An antibody Fv against a charged helical surface

The site on this target, a polymerase beta nucleotidyltransferase domain-containing protein, is mostly helical and crowded with lysines, arginines and aspartates. A binder has little exposed hydrophobic surface to work with, and must repay charged groups for the water it displaces. All structures and outcomes here are computational predictions, and none has been confirmed by experiment.

Target sequence: MIEEKDLQAIRAIARKYQVSRVLLFGSSLSASCDSRDIDLAVEGLADADYFAFYGDLMRSLSKPVDVVDLSRASKFVEMIEREGIRLDA

Starting design: VH: EVQLVQSGAEVKKPGSSVKVSCKASGYTFTDYFMHWVRQAPGQGLEWIGEIAPDTDVTKYNQKFKDRATLTVDKSTSTAYMELSSLRSEDTAVYYCAREANYRGSIPLDVWGQGTLVTVSS VL: DIQMTQSPSSVSASVGDRVTITCKASQSINNNLAWYQQKPGKSPKLLIYKVGNLESGVPSRFSDSGSGTDFTLTISSLQPEDFATYFCQQALILPLTFGGGTKVEIK

Backbone model:
């Protein structure tokens, strides 16, 4: 389960980089246990901004974070689109 | 107007602690990383650490990680830096500085006026 | 950690002179450099960030250039209010690190 202050930080950073969508996926969705990592998927992040975006998350979040780019086609991205929970707006 | 206003000068004995405050105004306090930087007399600038005000996540210069503590009070938009086990070489002006909200870079766009901490036997 | 080597440590100049200050990073920081001006008894003031981006209110006589590891700050025509100490900062990664400073003095 993800903490409210981490959610607010994710939203603020997503606004800074003007991403069009951010989703939470993976074990972070489990209500029954606390996840070790925060798994995020993003759309609308410029390739040049990826490491900066990731860096801001690492400096702000209470847990390690993984970031997946939704603009790339894969079966993994299709699963995230189906099962992820939208955090923006 | 964006401002960072720091607490006044302090004179401390070796082995004691100091806590410097930094009151922010004119912007949304929780949207910007806050940094602490010091400058010993006649010397350059040395980064102490940073805090994310909305999550309280801190990162420290390894040199200071065992003696420095950064905190915030979101209700008063105030950042604090505490340095323990003071030595004479800790005599410096201590600055709080806001990180500019520019992508991919960590410049410090607004600085407090500085707080002189003098450590003398 | 990324070390920043700044030169010269001081320069004596007259009003109207062109002043150039250099800064070298121990590894590439791309364009993630900041320049600061500090007058005696005052806090540093951000002049330029991310190579080429002048902070609001900074006169156009200030410019910088460089990429990777080698950077310069140029004051095209020195004014009386420009006598100060200048610092570079690598703005890429923590810990933030600064050059040793360049004091620009009246000749």

Numbering is sequential along each chain. Binder residues carry VH or VL, and unprefixed residues belong to the target.

The starting design surrounds Arg59 with salt bridges from VH Glu50 and VH Glu99 and packing from VH Phe33, VH Ile106 and VL Leu94. CDR-H2 covers Ser60, while CDR-H3 reaches Lys16, Tyr17, Gln18 and Asp49.

The first variant is VH Gly104Ser, in CDR-H3, where the glycine only grazes Tyr17 and Ala52. Computed binding goes down sharply, and the Fv can no longer be placed with confidence. Losing glycine's backbone freedom may disturb the loop in this background.

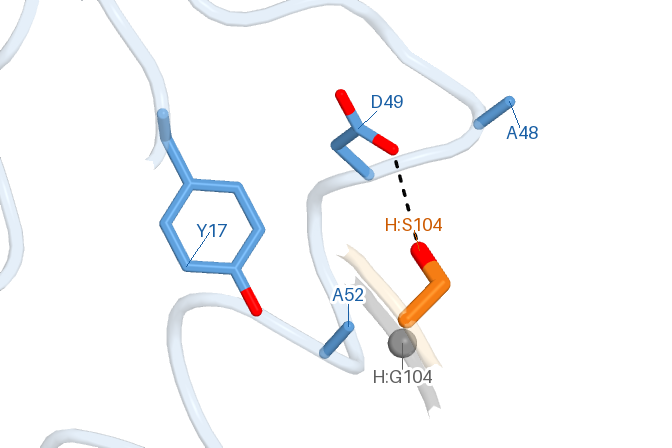
VH Gly104Ser, with the old residue in gray, the new side chain in orange, and target Tyr17, Ala48, Asp49 and Ala52 in blue. Throughout, dashed lines are the polar contacts of just the one model drawn; the text goes by what most predictions agree on, which may be fewer bonds.

VH Gly104Ser/Pro107Val pairs that mutation with replacement of a CDR-H3 proline that has no steady target contact. Predicted binding is weaker than for the starting design. The pose is again uncertain, so any freedom gained by removing the proline seems insufficient to accommodate the serine.

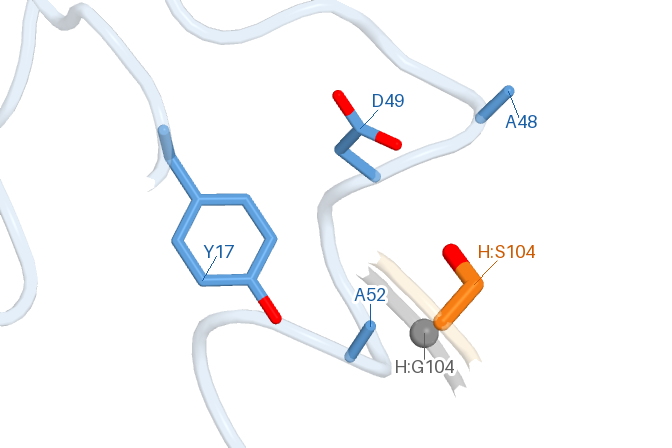
VH Gly104Ser in the double variant, near target Tyr17, Ala48, Asp49 and Ala52.

In CDR-H2, VH Lys59Trp replaces a lysine that brushes Met58 and Arg59 of the target. The variant is predicted to bind much worse. No reliable pose emerges, but a rigid indole may not fit where a lysine can bend away.

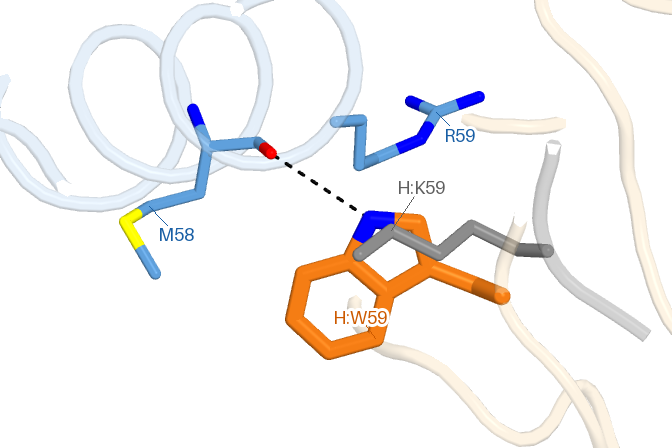
VH Lys59Trp beside target Met58 and Arg59.

VH Phe33Gln changes the CDR-H1 ring that lies against Arg59 and Ser60. It comes out far behind in the prediction, without a settled pose. The ring probably gives the arginine a broad, flat support that a flexible amide cannot supply.

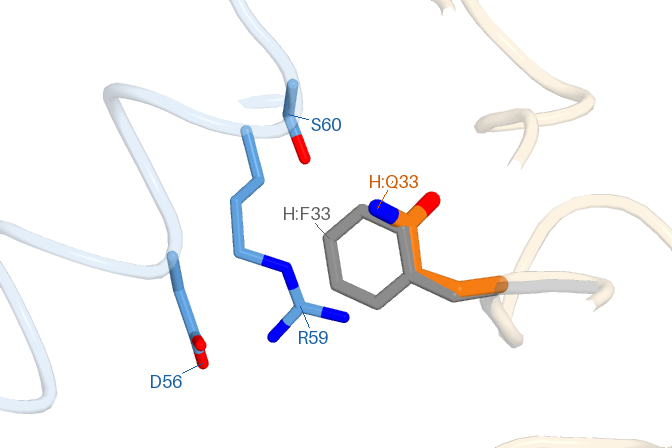
VH Phe33Gln laid onto the earlier design's pose, with target Asp56, Arg59 and Ser60.

VH Val57Phe enlarges a CDR-H2 residue resting on Ser60 and Leu61. This is expected to be a weaker binder. Its placement is uncertain, though valine may already fill the available space.

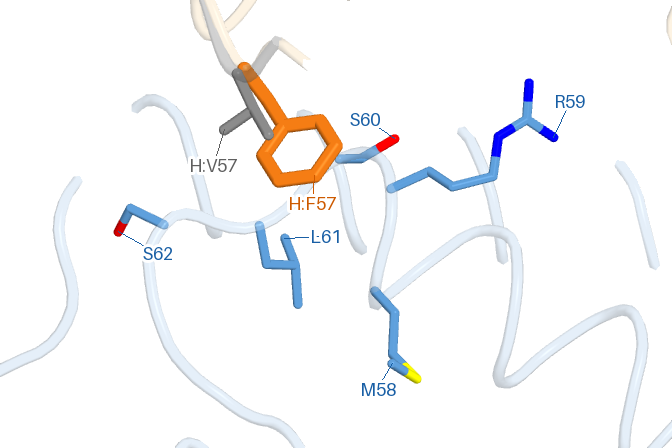
VH Val57Phe superimposed on the earlier design's pose, with target Met58, Arg59, Ser60, Leu61 and Ser62.

VH Asp54Val/Gly104Ser alters two loops. The CDR-H2 aspartate makes only glancing contact with Lys5 and Ala9, as the glycine does with Tyr17 and Ala52. Computed binding goes up greatly, making this the best design so far, and both mutations are carried forward. VH Val54 packs against Gln8 and Ala9, while VH Ser104 makes a backbone hydrogen bond to Tyr17 and a hydrogen bond to Asp49.

Since the serine alone was harmful, the valine makes the difference in this pairing. It is cheaper to bury than aspartate, and may steady the Fv enough for the serine's bonds to form. The valine is never tested alone, so whether it needs the serine is unknown.

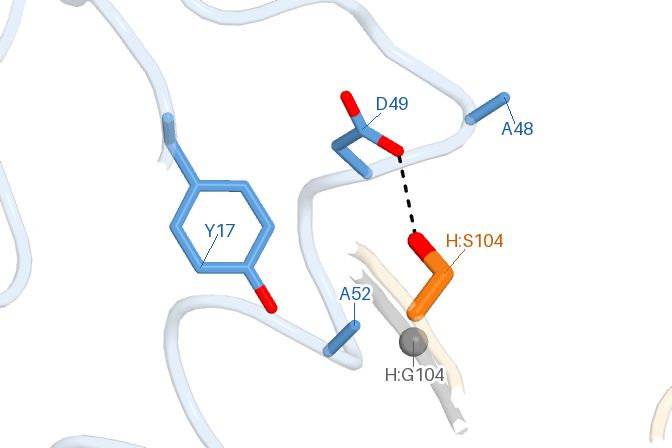
VH Gly104Ser in the variant with VH Asp54Val, near target Tyr17, Ala48, Asp49 and Ala52.

VL Leu94Tyr changes the CDR-L3 leucine that flanks Arg59. Predicted binding is much weaker than for the best design so far. The tyrosine hydrogen bonds to Arg59, but VH Phe33 loses its packing on Ser60, VH Arg103 its packing on Gln18, and VH Ser104 its backbone bond to Tyr17. Fitting in the larger ring apparently shifts the whole interface.

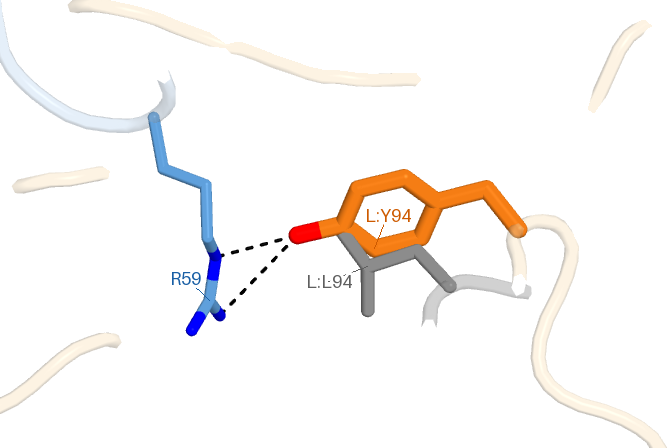
VL Leu94Tyr next to target Arg59.

VH Asp31Tyr/Ser104Glu replaces a CDR-H1 aspartate that forms a salt bridge with Arg15, along with the serine bonded to Tyr17 and Asp49. The pair comes out far behind in the prediction and has no dependable pose. Losing the salt bridge and bringing a carboxylate near Asp49 could both contribute.

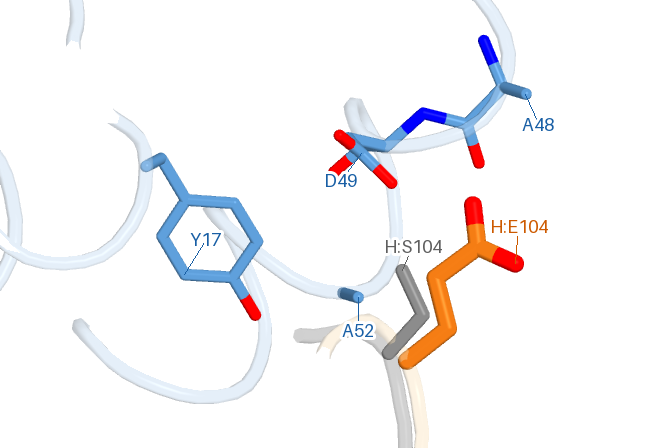
VH Ser104Glu laid onto the earlier design's pose, with target Tyr17, Ala48, Asp49 and Ala52.

VH Asp31Gln exchanges that same partner of Arg15 for a neutral amide. Computed binding goes down. The glutamine hardly reaches Arg15, which suggests that the negative charge holds this contact together and polarity alone is not enough.

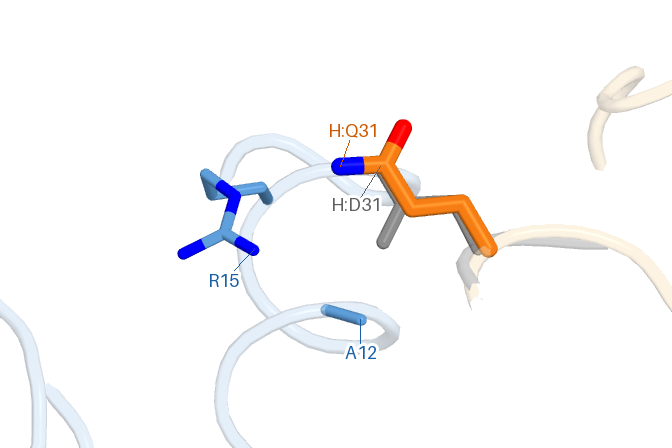
VH Asp31Gln with target Ala12 and Arg15.

In VH Ala52Asn/Ile106Phe, the original CDR-H2 alanine sits against Ser60, and the CDR-H3 isoleucine now only skims Arg59. The variant is expected to be a much weaker binder, and cannot be positioned reliably. Both mutations add bulk near the center of the site, so crowding is plausible, but neither can be singled out.

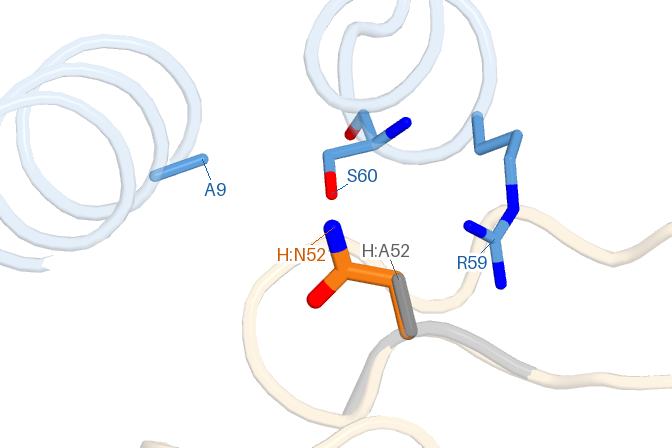
VH Ala52Asn superimposed on the earlier design's pose, with target Ala9, Arg59 and Ser60.

VH Arg103Pro replaces a CDR-H3 arginine that packs against Tyr17 and Gln18 and hydrogen bonds to Gln18 and the Lys16 backbone. It is predicted to bind better, and the proline is kept in the best design so far. Of those contacts only the packing on Tyr17 remains, but VH Glu99 gains a salt bridge with Lys16. Proline may hold the loop in a suitable shape, and removing a nearby positive charge may help Lys16 approach the glutamate.

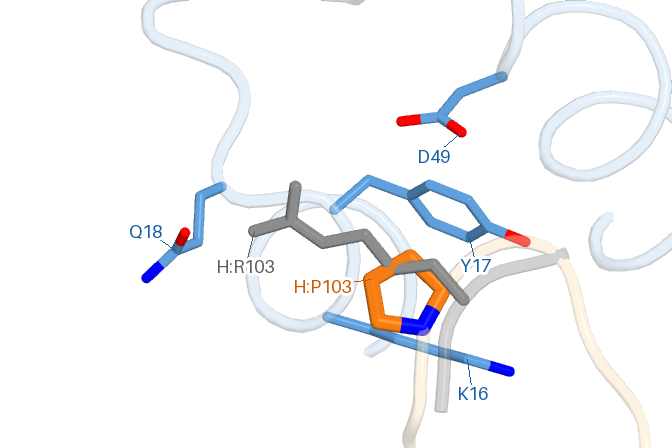
VH Arg103Pro among target Lys16, Tyr17, Gln18 and Asp49.

Next door, VH Tyr102Glu changes a tyrosine in light contact with Lys16. Predicted binding is essentially unchanged, and the tyrosine stays. The glutamate also just brushes Lys16 and forms no salt bridge, so this side chain probably contributes little.

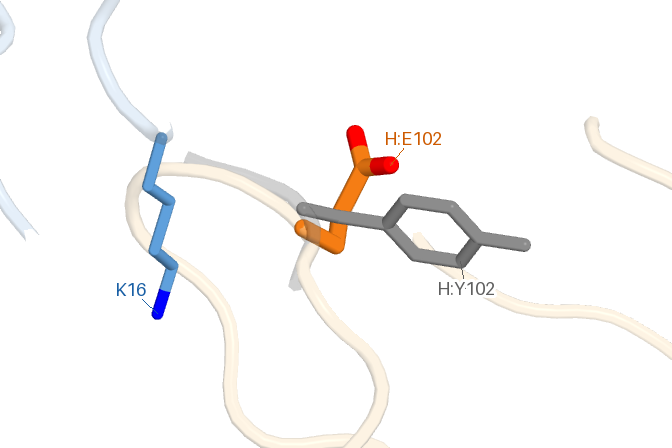
VH Tyr102Glu near target Lys16.

VH Pro103Gln/Ser104Tyr replaces both the proline lying on Tyr17 and the serine bonded to Tyr17 and Asp49. Computed binding goes down steeply. Yet VH Gln103 packs on Tyr17 and hydrogen bonds to the Lys16 backbone, while VH Tyr104 covers Ala48, Asp49 and Ala52 and hydrogen bonds to Asp49. These contacts do not readily explain the drop, which may reflect losing proline's rigidity or the serine's backbone bond to Tyr17.

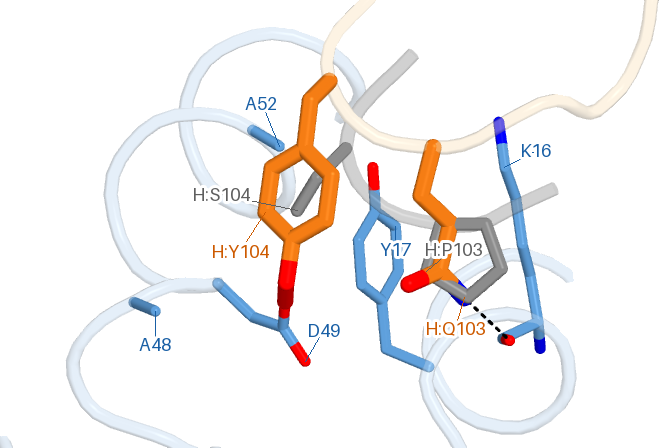
VH Pro103Gln/Ser104Tyr with target Lys16, Tyr17, Ala48, Asp49 and Ala52.

VH Tyr102Lys/Pro103Met changes the tyrosine grazing Lys16 and the proline against Tyr17. This variant is predicted to bind far worse. The new residues make much the same contacts, but VH Ser104 loses its backbone bond to Tyr17. A looser loop would fit that loss, although repulsion between VH Lys102 and Lys16 could also matter.

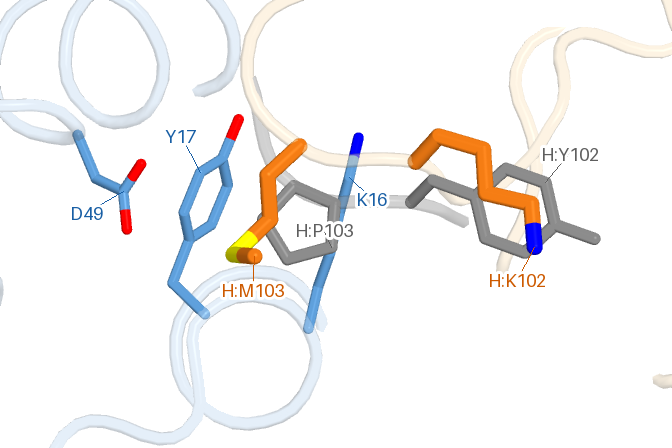
VH Tyr102Lys/Pro103Met with target Lys16, Tyr17 and Asp49.

VH Thr30Gln/Glu50Trp alters a CDR-H1 threonine at the fringe of Gln8 and the CDR-H2 glutamate paired with Arg59. Predicted binding is far weaker, with no trustworthy pose. Trading a central salt bridge for a bulky indole is the likelier cause, though the mutations are not tested separately.

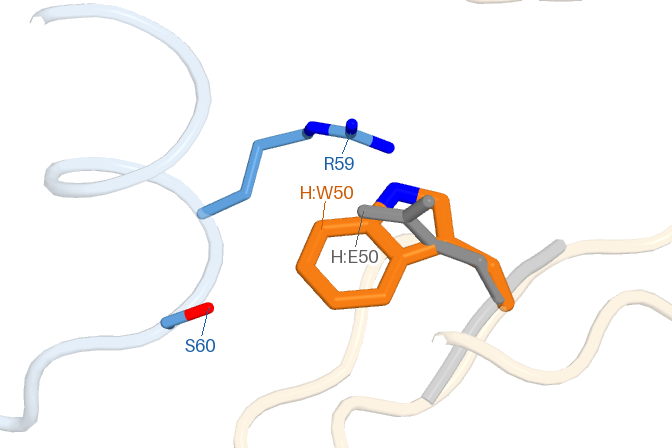
VH Glu50Trp laid onto the earlier design's pose, with target Arg59 and Ser60.

The best design overall is VH Asp54Val/Arg103Pro/Gly104Ser. Its interface is modelled with confidence, and it is expected to be a much stronger binder than the starting design.

Final design: VH: EVQLVQSGAEVKKPGSSVKVSCKASGYTFTDYFMHWVRQAPGQGLEWIGEIAPVTDVTKYNQKFKDRATLTVDKSTSTAYMELSSLRSEDTAVYYCAREANYPSSIPLDVWGQGTLVTVSS VL: DIQMTQSPSSVSASVGDRVTITCKASQSINNNLAWYQQKPGKSPKLLIYKVGNLESGVPSRFSDSGSGTDFTLTISSLQPEDFATYFCQQALILPLTFGGGTKVEIK

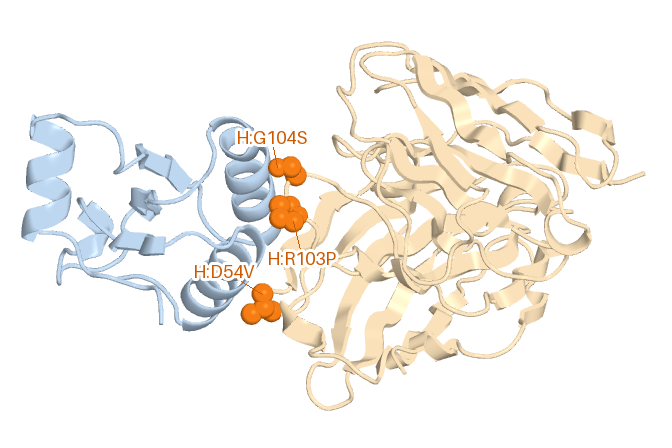
The final complex, with the target in pale blue, the binder in pale orange, and the side chains that differ from the start as orange spheres.

The predictions favor a binder that encloses Arg59 with carboxylates at VH 50 and VH 99, an aromatic ring at VH 33 and leucine at VL 94. Acidic side chains also meet Arg15, from VH 31, and Lys16, from VH 99. Around Ser60 they favor compact residues, namely VH Ala52, VH Val57 and VH Thr55, which hydrogen bonds to its backbone. A small hydrophobic side chain at VH 54 suits Gln8 and Ala9. With that in place, proline at VH 103 and serine at VH 104 fit CDR-H3 against Tyr17 and Asp49.

They argue against adding bulk around Arg59 and Ser60, removing the acidic partners of the target's arginines, or putting long side chains in place of that proline and serine, even when these offer extra contacts.